Engineer: The target is a bacterial four-helix bundle copper-binding protein: MPISTNATAALQACIDACNACMQACEECYTACLNEPDVEARIQCIRVLRDCADICSLSSQYMSRNSQFSAQLCANCATICDACAAECAKMKDTHCQKCADMCRKCADECRKMASQTQAAK

The starting nanobody is: QVQLVESGGGMVQPGGSLRLSCAASGFTFKDYFMSWVRRAPGKGPEWVSVITDHSNYTSYADSVEGRFTISRDNAKNTLYLQMNSLKPEDTALYYCAREDYDEGGGGYPYWGQGTQVTVSS

How does it sit?

Analyst: All structures and binding effects here are predictions, not experimental findings. Numbering is sequential along each chain, without an antibody scheme. The nanobody lies across an alanine-rich helical patch ringed by charges. Its Phe33 (CDR1), Tyr57 (CDR2) and Tyr101 (CDR3) together cover target Ala82, Ala84, Ala85, Ala88 and Ala99.

Engineer: What does Tyr57Ile + Ser59Trp + Tyr108Lys do to the binder?

Analyst: Tyr57 and Ser59 hydrogen-bond to target Glu86, and Tyr108 rests against target Lys91. The design ranks worse than its parent, the best design so far, and has no reliable pose. Losing both hydroxyls near Glu86 may contribute.

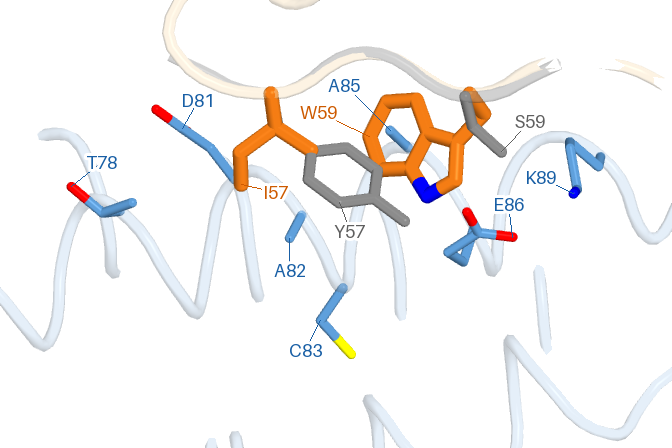
Tyr57Ile + Ser59Trp near target Ala85 and Glu86, with old side chains gray, new ones orange and target residues blue. The close-ups each come from a single predicted structure, whose polar contacts are dashed; only those that persist from model to model count as bonds in the text.

Engineer: And His54Glu + Tyr101Phe?

Analyst: His54 touches target Arg110, while Tyr101 meets target Ala88, Ala99, Asp100 and Arg103. The modelled interaction gets weaker. With the placement uncertain, contacts cannot explain why.

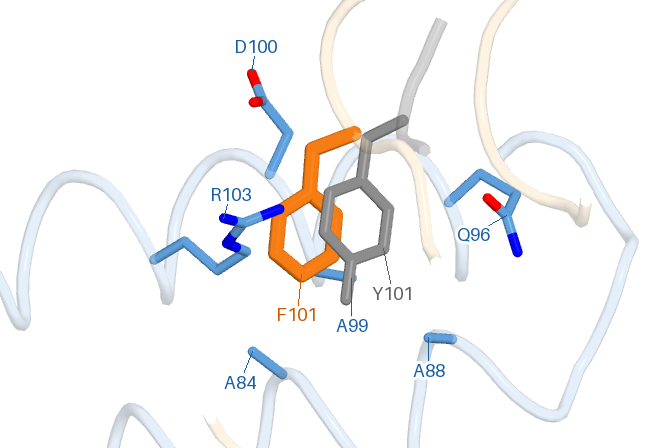
Tyr101Phe near target Ala88, Ala99 and Arg103.

Engineer: Tyr57Lys + Tyr101Trp?

Analyst: Both tyrosines cover target alanines. By the model, binding is less likely. No dependable pose emerges, but lysine may cover alanines poorly, and tryptophan may be too bulky.

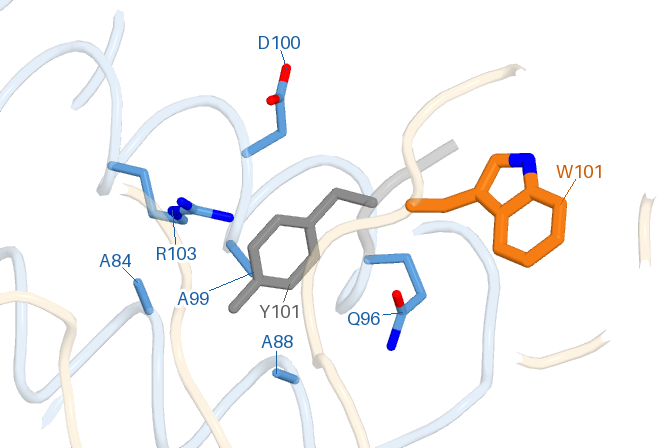
Tyr101Trp near target Ala88, Ala99 and Arg103.

Engineer: What about Ser59Arg + Asp100Ile + Tyr108Leu?

Analyst: Ser59 bonds to target Glu86, binder Asp100 grazes target Gln96, and Tyr108 touches target Lys91. This ranks worse, without a clear pose. Arginine could complement glutamate, but perhaps cannot fit where serine does.

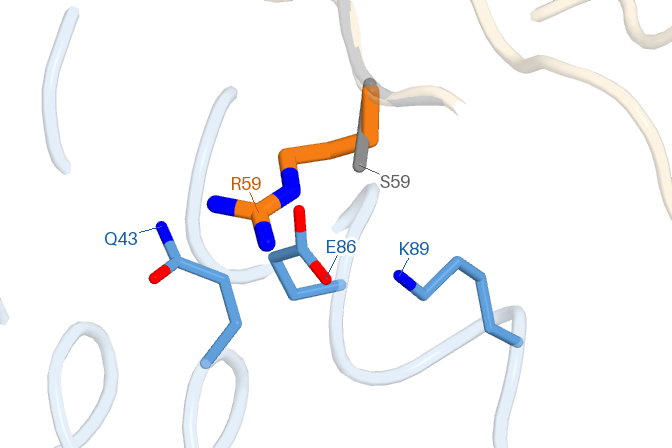
Ser59Arg near target Gln43, Glu86 and Lys89.

Engineer: Glu99Ile + Asp102Gly, in CDR3?

Analyst: Glu99 forms a salt bridge with target Lys91; Asp102 has no lasting contact. The design ranks better and becomes the parent. Ile99 only brushes target Ala88, but the backbones of Gly102 and Gly106 now hydrogen-bond to target Gln96, and Tyr101 bonds to target Arg103. Glycine may let the loop settle closer, though the two swaps' effects cannot be separated.

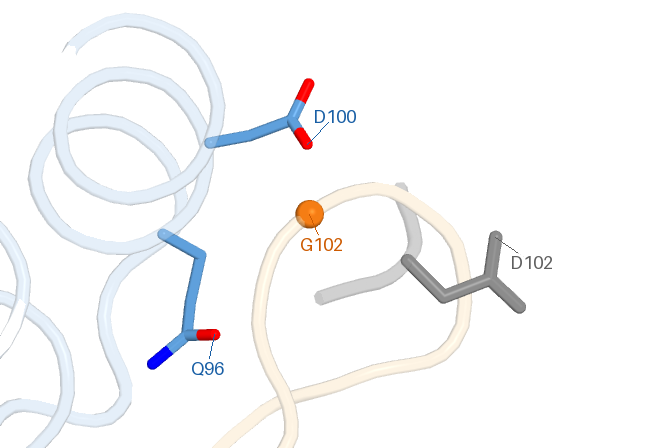
Asp102Gly near target Gln96 and Asp100.

Engineer: How does Lys30Ser + Phe33Trp + His54Glu fare?

Analyst: Lys30 has no regular partner, Phe33 lies against target Asp81, Ala84, Ala85 and Arg103, and His54 touches target Arg110. The modelled interaction gets far weaker, and the pose is uncertain. Tryptophan may overfill the space at 33.

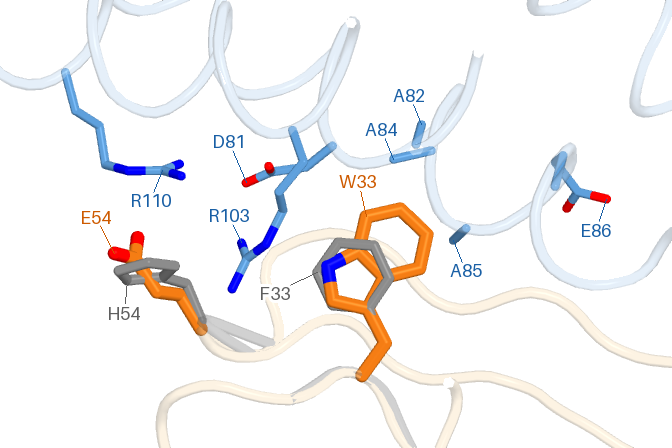
Phe33Trp + His54Glu near target Asp81, Arg103 and Arg110.

Engineer: Phe33Val + Asp53Arg?

Analyst: Phe33 covers that central patch, while Asp53 pairs with target Arg103, near the like charge of target Asp81. It ranks worse. Arg53 bridges to target Asp81 and Asp107 but approaches positive Arg110, and Val33 reaches only target Ala85. The new salt bridges apparently cannot repay the lost packing and pairing.

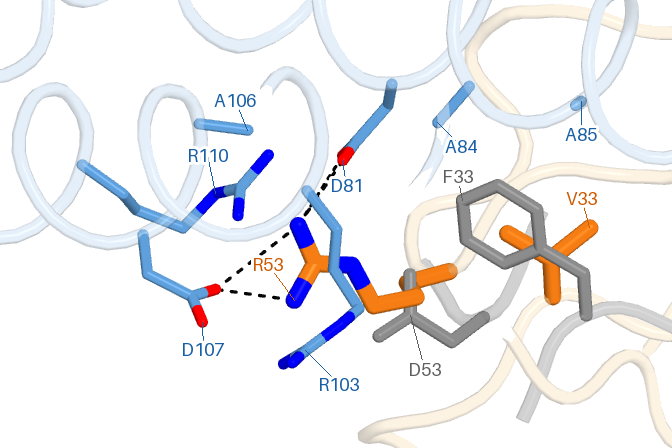
Phe33Val + Asp53Arg near target Asp81, Ala85, Asp107 and Arg110.

Engineer: And Phe33Gly + Tyr57Thr + Asp100Leu?

Analyst: Both rings cover target Ala85, Tyr57 bonds to target Gln43 and Glu86, and binder Asp100 skims target Gln96. Binding is far less likely by the model, which finds no convincing pose. Removing both rings probably strips away central packing.

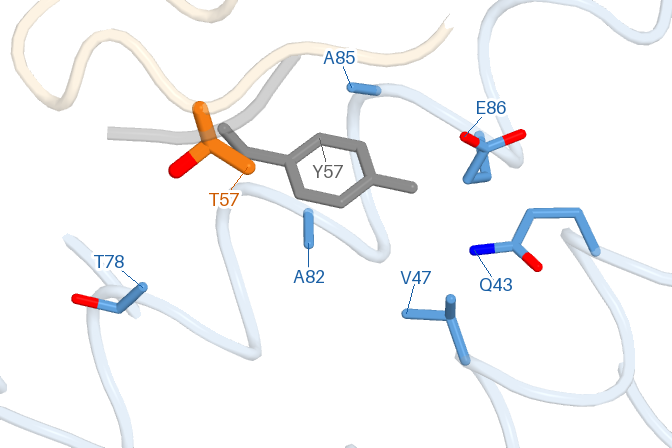
Tyr57Thr near target Gln43, Ala82 and Glu86.

Engineer: Asp53His + Tyr108Trp?

Analyst: Asp53 pairs with target Arg103, and Tyr108 now just grazes target Lys89. The design ranks worse. His53 hydrogen-bonds to target Arg110, Trp108 finds no steady partner, and Gly102 loses its bonds to target Gln96. Losing those and the salt bridge may be the cost.

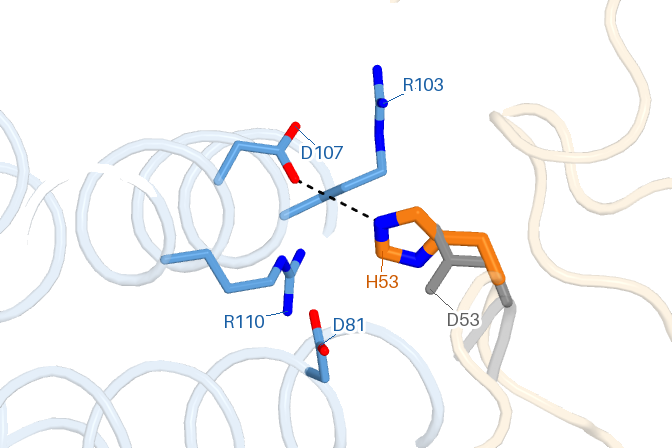
Asp53His near target Asp81, Arg103 and Arg110.

Engineer: What about Phe33Trp + Tyr101Phe + Gly102Ser?

Analyst: Both rings touch target Arg103, and Gly102 holds target Gln96 through its backbone. This ranks far worse, with no trustworthy pose. Crowding at 33 or reduced flexibility at 102 could be responsible.

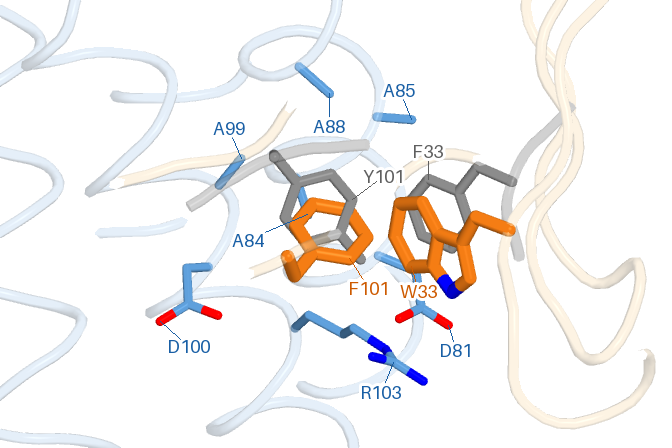
Phe33Trp + Tyr101Phe near target Ala84, Ala85 and Arg103.

Engineer: Tyr101Phe + Glu103Tyr?

Analyst: Tyr101 covers target Ala88 and Ala99 and bonds to target Arg103; binder Glu103 has no stable contact. The modelled interaction gets stronger, making this the parent. Phe101 trades target Ala88 for Ala84, and Tyr103 brushes target Asp100. Gly102 gains a bond to that aspartate while loosening its hold on target Gln96. Removing a negative charge near the aspartate may help, but neither swap is tested alone.

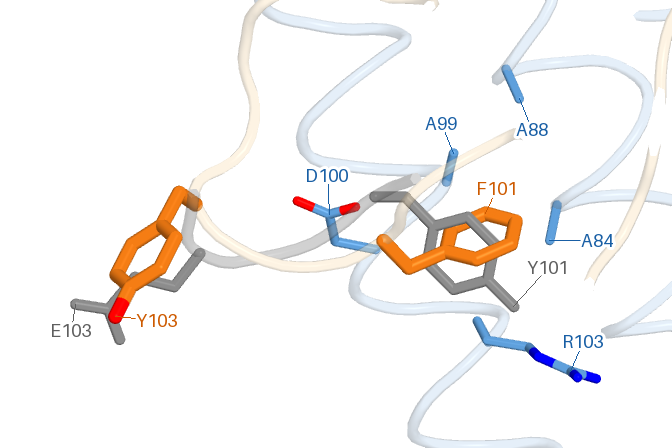
Tyr101Phe + Glu103Tyr near target Ala84, Asp100 and Arg103.

Engineer: Asn56Asp + Tyr108Glu?

Analyst: Asn56 lightly touches target Thr78, and Tyr108 skims target Ala88 and Lys89. The ranking is about the same, so the parent stays. Asp56 sits near negative target Asp81, and Glu108 has no consistent partner. The old contacts probably matter little.

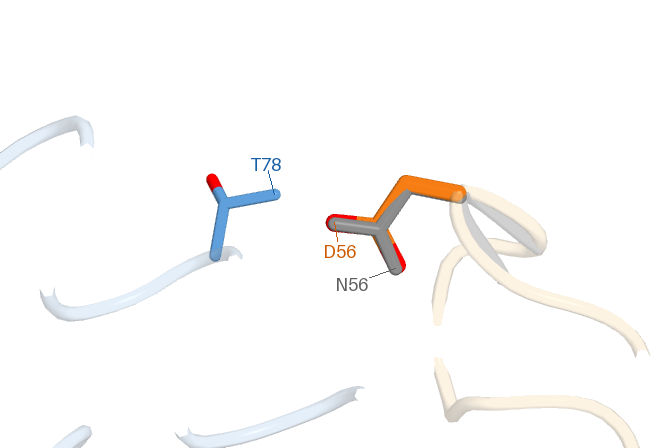
Asn56Asp near target Thr78.

Engineer: Asn56Asp + Tyr108Glu + Pro109His?

Analyst: Asn56 and Tyr108 make those same light contacts, and Pro109 has no steady one. By the model, this design is more likely to bind, and all three swaps carry forward. Glu108 now bridges to target Lys91, and the Gly106 backbone bonds to target Asp100. Only Pro109His distinguishes this from the previous design. His109 has no lasting contact itself, so replacing proline probably frees the loop to reposition.

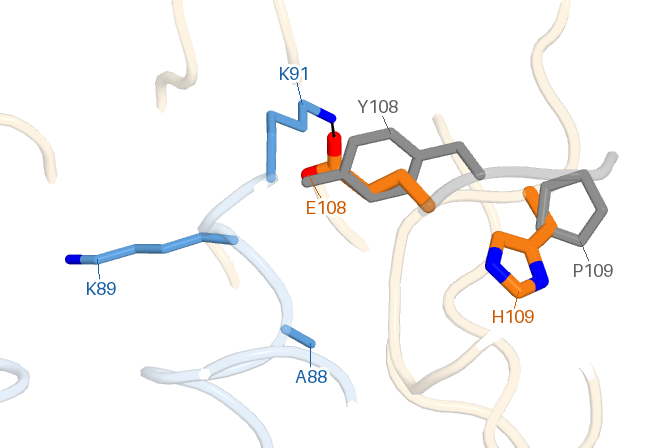
Tyr108Glu + Pro109His near target Ala88, Lys89 and Lys91.

Engineer: How about Phe33Met + Phe101Leu + Gly106Tyr?

Analyst: Both rings touch target Ala84 and Arg103, and the Gly106 backbone bonds to target Gln96 and Asp100. The modelled interaction gets much weaker. Met33 loses target Asp81, Leu101 loses target Ala84, and Tyr106 merely leans on target Gln96. The Glu108 salt bridge also disappears, suggesting a displaced loop alongside thinner packing.

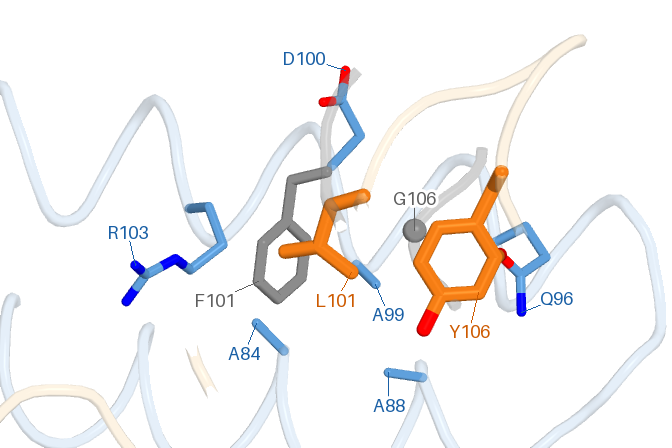
Phe101Leu + Gly106Tyr near target Ala84, Gln96 and Asp100.

Engineer: Asp31Asn + Phe33Trp + Phe101Tyr?

Analyst: The Asp31 backbone bonds to target Arg103, which both rings also touch. This ranks far worse and cannot be placed reliably. Every design containing Phe33Trp drops sharply, which suggests crowding, although that swap never appears alone.

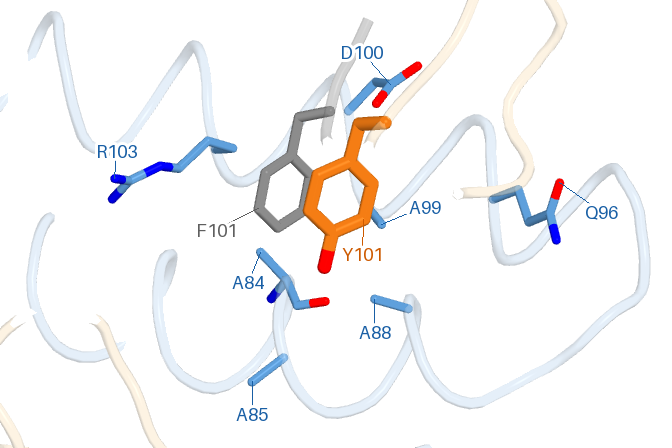
Phe101Tyr near target Ala84, Ala99 and Arg103.

Engineer: Phe101Ile + Gly106Ser?

Analyst: Phe101 covers target Ala84, Ala99, Asp100 and Arg103, while Gly106 bonds to target Gln96 and Asp100. The model makes binding less likely. Ile101 loses target Asp100, Ser106 only grazes its former partners, and Glu108 lets go of target Lys91. The loop may need glycine to lie close.

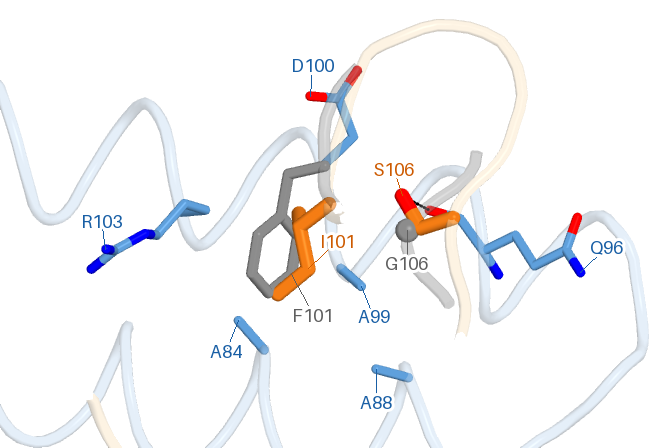
Phe101Ile + Gly106Ser near target Gln96, Asp100 and Arg103.

Engineer: Which design is best overall?

Analyst: The one carrying Asn56Asp + Glu99Ile + Tyr101Phe + Asp102Gly + Glu103Tyr + Tyr108Glu + Pro109His. It ranks far better than the start, with a moderately confident predicted interface.

Its sequence is: QVQLVESGGGMVQPGGSLRLSCAASGFTFKDYFMSWVRRAPGKGPEWVSVITDHSDYTSYADSVEGRFTISRDNAKNTLYLQMNSLKPEDTALYYCARIDFGYGGGGEHYWGQGTQVTVSS

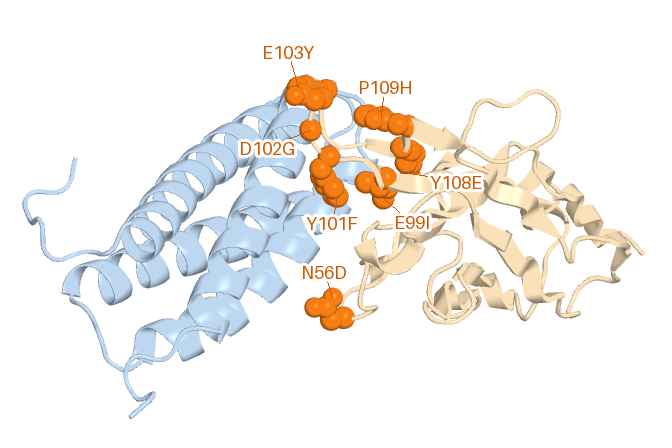
The whole final complex, with the target pale blue, the binder pale orange and changed side chains as orange spheres.

Engineer: What does this target want from a binder?

Analyst: The predictions favor aromatic rings over the target's alanines: phenylalanine at binder positions 33 and 101, and tyrosine at 57, which joins Ser59 in bonding to target Glu86. They favor glycines at 102 and 106, whose backbones reach target Gln96 and Asp100, in a CDR3 with uncharged residues at 99 and 103. Acids suit positions where they find a partner: Asp53 with target Arg103, and Glu108 with target Lys91 once histidine replaces Pro109.

They disfavor tryptophan at 33, non-aromatic replacements for the three rings, and side chains on those glycines. Because the swaps come in groups, most of these preferences remain inferences.